Biochemist: The target is the flagellar secretion chaperone FliS from Bacillota: MVQSGANAYMNNSVSTASPQELTLMLYNGAIKFANQGLVELDNKNIEKVNNNLMRVQDIISEFRITLNRDVPIAKEMDKLYEYMIWRLTEANMSKDKAMVEEVIEMLRELRDTWKEAMKLAKTGNKPASGE

The starting nanobody is: QVQLQESGGGLVQAGGSLRLSCAASAALSGFLSVGWYRQAPGKERAAAAAATGGGTDRAADSVKGRFTISRDNAKNTVYLQMNSLKPEDTAVYYCAAFDILLDFKRYWGQGTQVTVSS

Co-folded model of the target and the binder:
């Protein structure tokens, strides 16, 4: 039935998604949890703020682990991910929405650059340098 | 939920070797990454080595050339071979697996102590 089929796919969804699709899913997940962190900052729910921001940090850490080091910009991306993790720690300590919003904008920019690179790879064009 | 069970820790002299094992309750191919983290006294938990579904292995600079990650998919088991151990490698070592299916969650084992005597 539907539950059995869905469970099988969910247990194997990582193995069936392309690396590019997985990367996009991670960006979208991080943005989702960061936005939820902003909501919980407005709700003054310290526990939920912490949980959501730590989830963002976990996703960014996964980016660092799975980073393709053969890509010329990988070292610069790794430094950017390190900054974002540090910034989220500072945001969580200070409960500062502006710091979370900064990281959200960085995540959106990275995601949108990735989407454009995926589109250009399908058409044979390369994106302009600079992320 | 995914369960991870570490084994193989212990006391070893500097220069020695250990092999850590991590048995997973689910097929390893279902994770985006599997790997090992360590937490030394007074420090934050940090990645030591990881393997991805794409076949890329990564080791922290401090352990490059000394630590090797491998896996046995038939046994759902990840290994960390640690050679040329140093006192600064003393830490609790945690197995971790990242699953994108349940809200991008990293699962952790309970940890195994590795102590390297000088």
């Amino acid at each position: 039935m539907v539950q059995s089929g869905a469970n099988a796919y969910m247990n194997n969804s990582v193995s069936t998604a392309s690396p590019q699709e997985l990367t996009l899913m991670l960006y979208n997940g991080a943005i989702k949890f960061a936005n939820q962190g902003l909501v919980e900052l407005d709700n003054k729910n310290i526990e939920k703020v912490n949980n959501n921001l730590m989830r963002v940090q976990d996703i960014i850490s996964e980016f660092r682990i799975t980073l393709n080091r053969d890509v010329p910009i990988a070292k610069e991306m790794d430094k950017l991910y390190e900054y974002m993790i540090w910034r989220l720690t500072e945001a969580n300590m200070s409960k500062d929405k502006a710091m979370v919003e900064e990281v959200i904008e960085m995540l959106r920019e990275l995601r949108d650059t990735w989407k454009e690179a995926m589109k250009l790879a399908k058409t044979g064009n390369k994106p302009a340098s600079g992320e | 939920q995914v369960q991870l069970q570490e084994s193989g820790g212990g006391l070893v002299q500097a220069g020695g070797s250990l092999r850590l094992s991590c048995a997973a309750s689910a097929a390893l191919s279902g994770f985006l990454s599997v790997g090992w983290y360590r937490q030394a006294p007074g420090k934050e938990r940090a990645a030591a080595a990881a393997a991805t579904g794409g076949g890329t292995d990564r080791a922290a600079d401090s352990v490059k050339g000394r630590f090797t990650i491998s896996r046995d998919n038939a046994k759902n088991t990840v290994y960390l071979q640690m050679n040329s151990l140093k006192p600064e490698d003393t830490a609790v070592y945690y197995c971790a697996a990242f699953d994108i299916l349940l809200d991008f969650k990293r699962y952790w084992g309970q940890g195994t102590q590795v102590t390297v005597s000088s």

Structural biologist: Every structure and outcome we discuss is predicted, and none is measured.

Biochemist: Numbering sequentially along each chain, what do L101F and D103W in the binder's CDR3 do?

Structural biologist: Predicted binding is essentially unchanged, so the starting design remains the current lead. L101 rests against target M10 and S13, whereas F101 covers N12, S13, V14, L22 and M25. W103 keeps a backbone hydrogen bond to target R55 but loses contact with F33. Gain and loss may cancel.

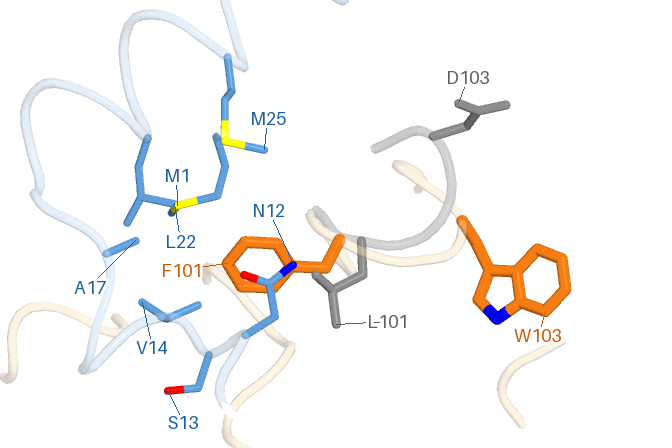
L101F and D103W, with target V14, L22 and M25; in close-ups, old side chains are gray, new ones orange and target residues blue. In every panel, a dashed line is a polar contact in that particular model; the text follows the consensus of the predictions, so the two can differ.

Biochemist: What about L101F with its neighbor L102E?

Structural biologist: That ranks far better and becomes the current lead. The binder shifts, and F101 lies against target S13, V14 and M25, plausibly burying more hydrophobic surface. Position 102 has no stable target contact as leucine or glutamate, so the contacts don't fully explain so large a gain.

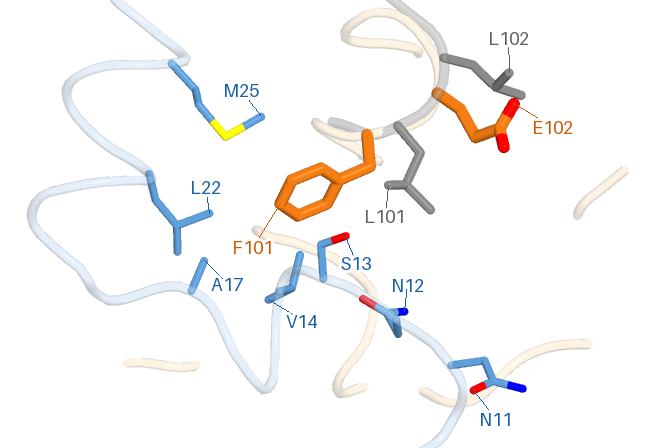
L101F and L102E, with target S13, V14 and M25.

Biochemist: How do F98Y and R106K, also in CDR3, fare?

Structural biologist: They come out behind in the prediction. F98 touches target L26, I59 and E62, but tyrosine keeps only E62. R106 forms salt bridges with target D58 and E62, while lysine merely grazes E62. Even conservative replacements can disturb a fit, and both are dropped.

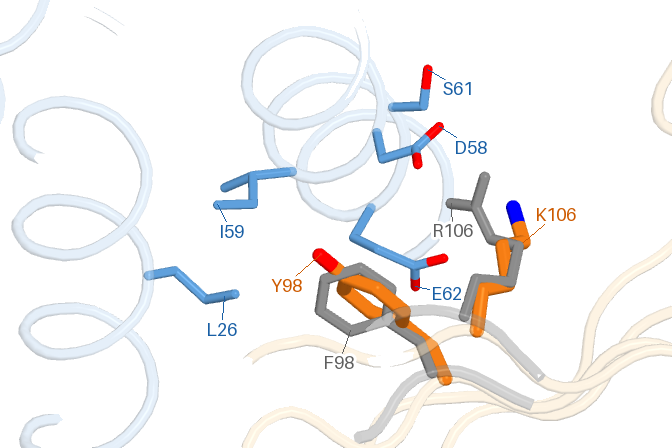
F98Y and R106K, with target L26, D58, I59 and E62.

Biochemist: And S29L in CDR1 with I100L in CDR3?

Structural biologist: Predicted affinity decreases sharply, so the current lead stays. S29 only brushes target V14, while I100 sits against the hydrophobic L22, M25 and L26. Isoleucine's branching may suit that patch, but the variant cannot be placed reliably, leaving the cause open.

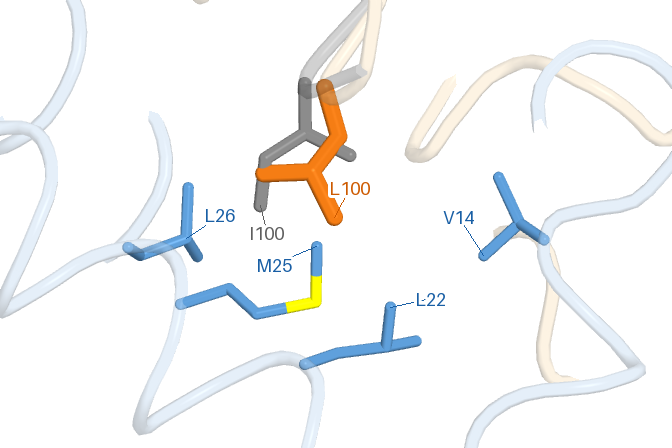
I100L, with target V14, L22, M25 and L26.

Biochemist: The next round pairs S33T in CDR1 with F101G. What happens?

Structural biologist: It outperforms the current lead in silico and takes its place. T33 keeps serine's hydrogen bond to target E62 and adds packing there, plausibly through its extra methyl group. G101 gives up the ring's contacts with target S13, V14 and M25, and the binder repositions. Glycine might let the loop settle, though neither replacement can be credited alone.

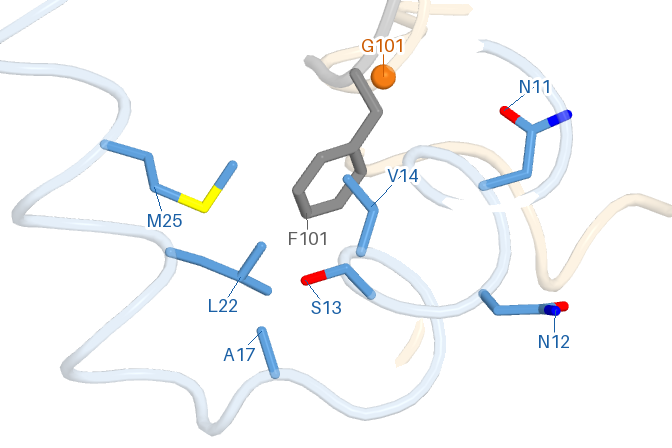
F101G, with target S13, V14 and M25.

Biochemist: What comes of I100K with D103S?

Structural biologist: The pair ranks worse and is set aside. K100 keeps target L22 but loses M25 and L26, a surface unlikely to welcome a charge. In the current lead, D103 forms salt bridges with target K32 and R55 and touches F33. Neutral serine retains only the backbone hydrogen bond to R55.

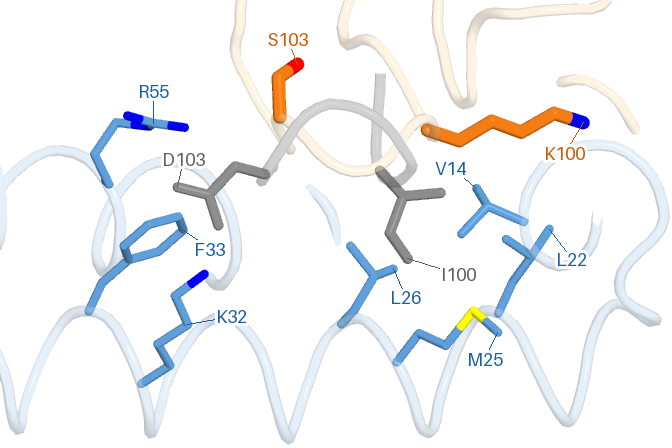
I100K and D103S, with target L22, M25, L26, K32 and R55.

Biochemist: How about L32F in CDR1 with F98L?

Structural biologist: Predicted binding is greatly reduced, and neither is kept. Binder F32 adds target L22 and E62 to leucine's contact with L26, but L98 loses I59. As the binder moves, its framework gains target I65, while I100 leaves target L26 and D103 loses its salt bridge to R55. Those losses may outweigh the gains.

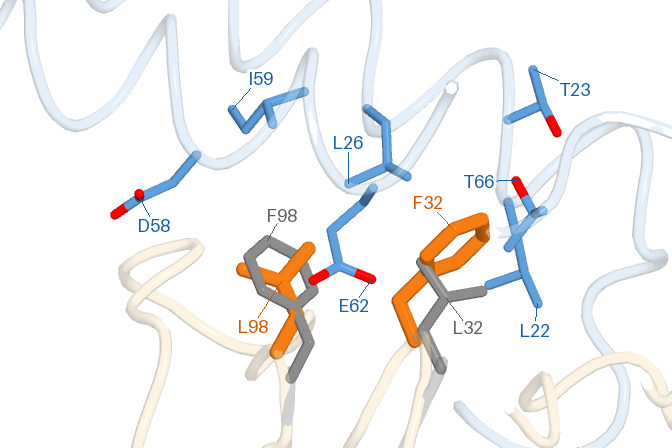
L32F and F98L, with target L22, L26, I59 and E62.

Biochemist: What do T33H and D103M give?

Structural biologist: A design that falls far behind in the prediction and is discarded. It has no dependable placement, so its contacts are unknown. Methionine cannot replace aspartate's salt bridges to target K32 and R55, and histidine may be too bulky where threonine bonds to target E62.

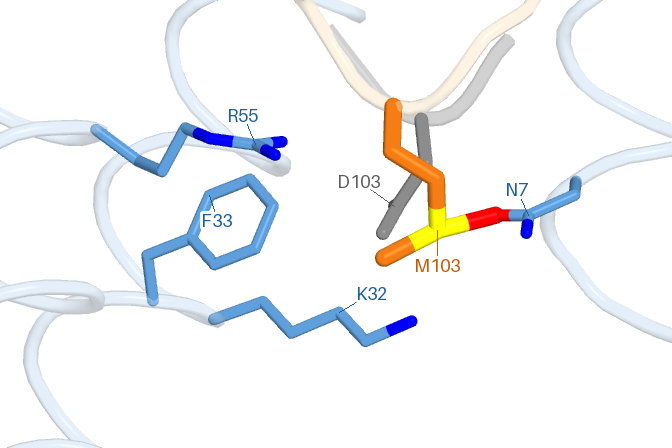
D103M, with target K32, F33 and R55.

Biochemist: And R58I in CDR2 with F104Y in CDR3?

Structural biologist: That ranks far worse, so the current lead holds. F104 nestles among target M25, L26, G29, F33 and I59. Tyrosine keeps most of these and hydrogen-bonds to the M25 backbone, but the binder shifts and T33, I100 and R106 each lose some packing. Perhaps the hydroxyl crowds the site. Binder I58 touches target I65 and T66 and removes arginine's charge from beside target R69, without rescuing the pair.

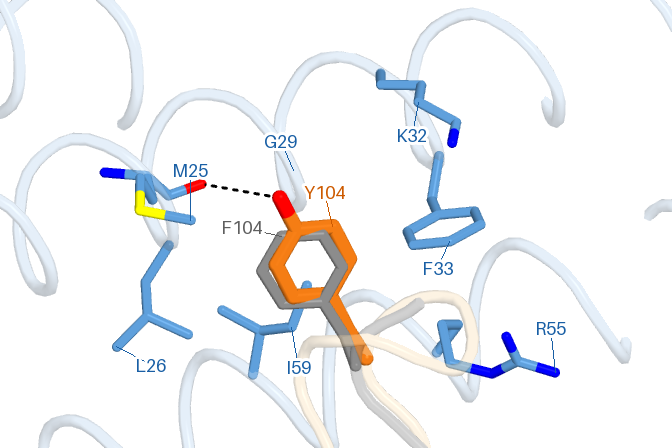
F104Y, with target M25, L26, G29, F33 and I59.

Biochemist: What about R58F with R106G?

Structural biologist: It underperforms badly in silico and is dropped, with no trustworthy bound arrangement to inspect. Glycine removes the side chain that forms salt bridges with target D58 and E62, a likely cost. I can't separate that from putting a ring where binder R58 meets target I65 and R69.

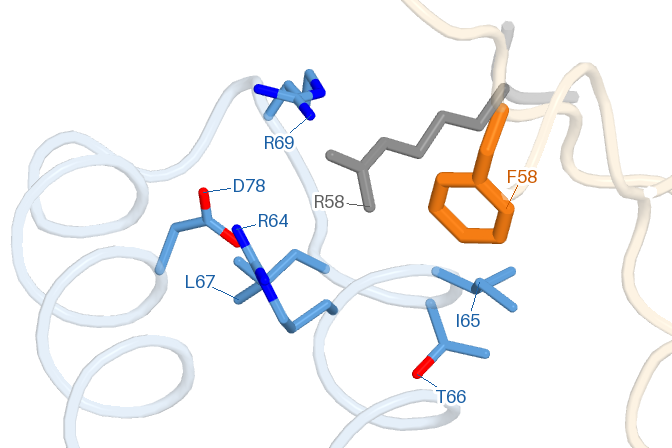
R58F, with the variant laid onto the earlier design's pose beside target I65, T66 and R69.

Biochemist: How does L32Y fare with G53F in CDR2?

Structural biologist: Predicted affinity increases, making this the current lead. Where leucine touches only target L26, Y32 spans L22, L26, E62 and T66, a mixed surface that may suit a ring with a polar tip. F53 reaches target L22, where glycine has no lasting contact. The binder also shifts: framework Y37 and A47 meet target I65, and binder R58 leaves target R69 and bonds to the T66 backbone. The replacements share the credit.

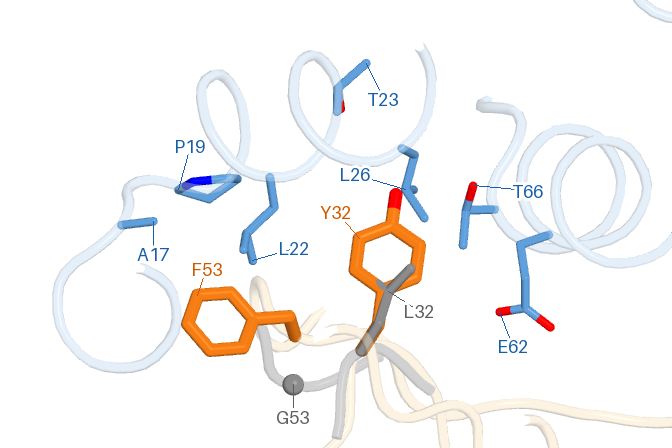
L32Y and G53F, with target L22, L26, E62 and T66.

Biochemist: What follows from Y32I and D103Q?

Structural biologist: Predicted binding is strongly reduced, so Y32 and D103 stay. Isoleucine reaches only target L26. Glutamine preserves the backbone hydrogen bond to target R55 but loses the salt bridges with K32 and R55, suggesting that polarity is a poor substitute for charge here.

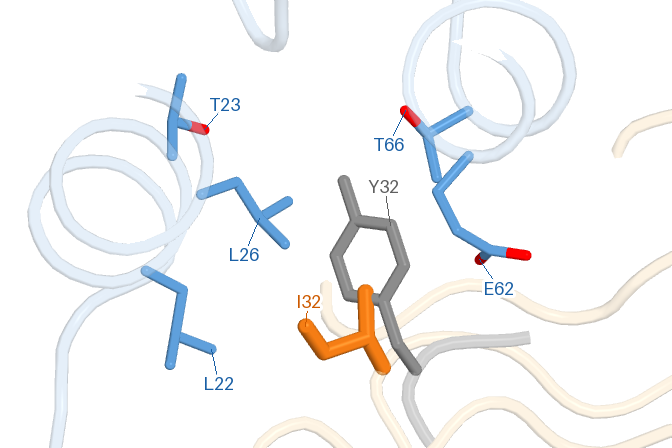
Y32I, with target L22, L26, E62 and T66.

Biochemist: And R58S with F98L?

Structural biologist: They come out far behind in the prediction and aren't kept. Binder R58 bonds to the backbone of target T66 and L67 and lies along T66 and N68; serine bonds only to the I65 backbone. L98 keeps target L26 and E62 but loses D58 and I59. The shifted binder also loses F53's contact with target L22 and D103's salt bridge to R55.

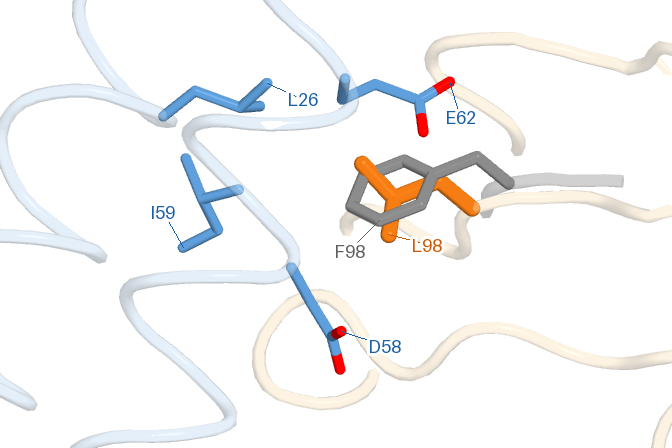
F98L, with target L26, D58, I59 and E62.

Biochemist: What about G30S in CDR1 with K105R in CDR3?

Structural biologist: This round ranks worse, leaving the current lead in place. Position 30 has no consistent target contact either way. K105 only skims target R55, whereas R105 brings its positive charge close to it. Repulsion is plausible, and D103 also loses its salt bridge to target K32.

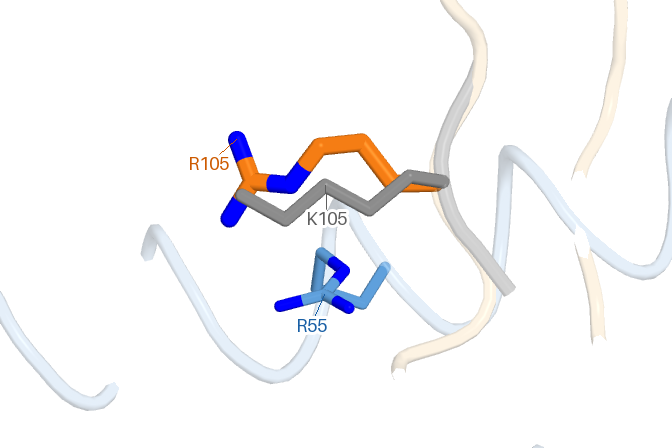
K105R, with target R55.

Biochemist: How do Y32L and G101L, both starting residues, do together?

Structural biologist: Predicted affinity decreases steeply, and both are rejected. Binder L32 retains only target L26. L101 presses against target S13 and V14, in a region glycine hardly reaches, but I100 loses V14 and F53 moves from target L22 to V14 and S15. The new contacts apparently fail to compensate.

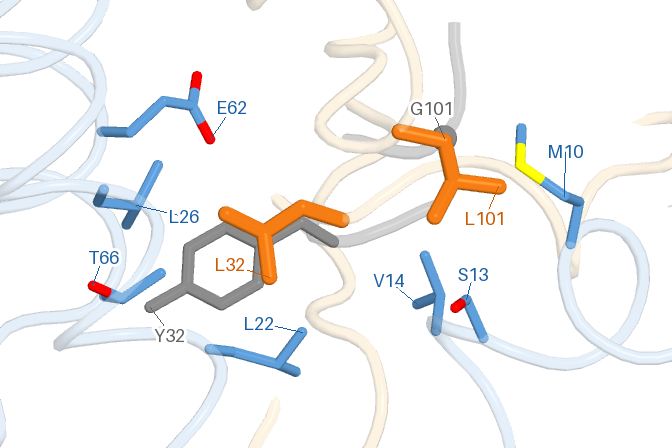
Y32L and G101L, with target S13, V14, L22 and L26.

Biochemist: And F98A with G101Y?

Structural biologist: The pair underperforms by a wide margin in silico and is discarded. Alanine keeps target E62 but loses L26, D58 and I59, probably leaving a gap. Y101 bonds to the backbone of target V14 and contacts V14, L22 and M25, yet I100 loses V14, F104 loses M25 and D103 loses its R55 salt bridge. Tyrosine may be competing with its neighbors for the same surface.

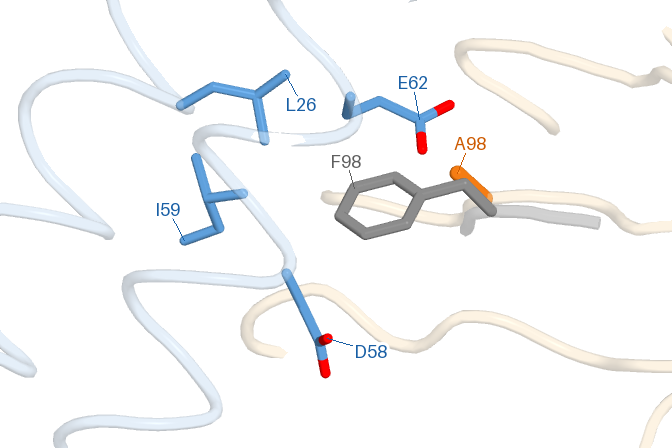
F98A, with target L26, D58, I59 and E62.

Biochemist: Which design is best overall?

Structural biologist: The one carrying L32Y, S33T, G53F, L101G and L102E. It ranks far better than the start, with moderate confidence in its predicted interface. Its sequence is: QVQLQESGGGLVQAGGSLRLSCAASAALSGFYTVGWYRQAPGKERAAAAAATFGGTDRAADSVKGRFTISRDNAKNTVYLQMNSLKPEDTAVYYCAAFDIGEDFKRYWGQGTQVTVSS

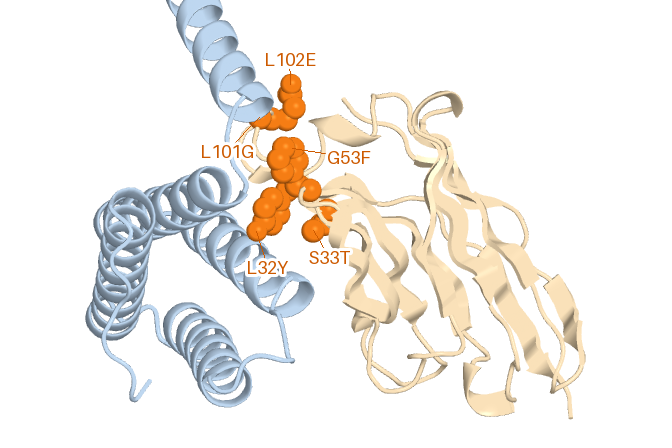
The whole final complex, with the target pale blue, the binder pale orange and side chains that differ from the start as orange spheres.

Biochemist: So what does FliS want from a binder?

Structural biologist: The predictions favor a hydrophobic CDR3 core of F98, I100 and F104 over target L22, M25, L26, F33 and I59. Complementary charges flank it: binder D103 faces target K32 and R55, and binder R106 faces target D58 and E62. They also favor a small hydrogen-bonding side chain at binder 33 for target E62, aromatic rings at binder 32 and 53 around target L22, and a long donor at binder 58 for the target's T66 and L67 backbone. Binder 101 needs no large side chain.

Because the replacements come in pairs, these preferences are inferences. Still, the predictions disfavor shrinking F98, adding hydroxyls or charge to the core, neutralizing D103 or R106, and bringing positive charge close to target R55.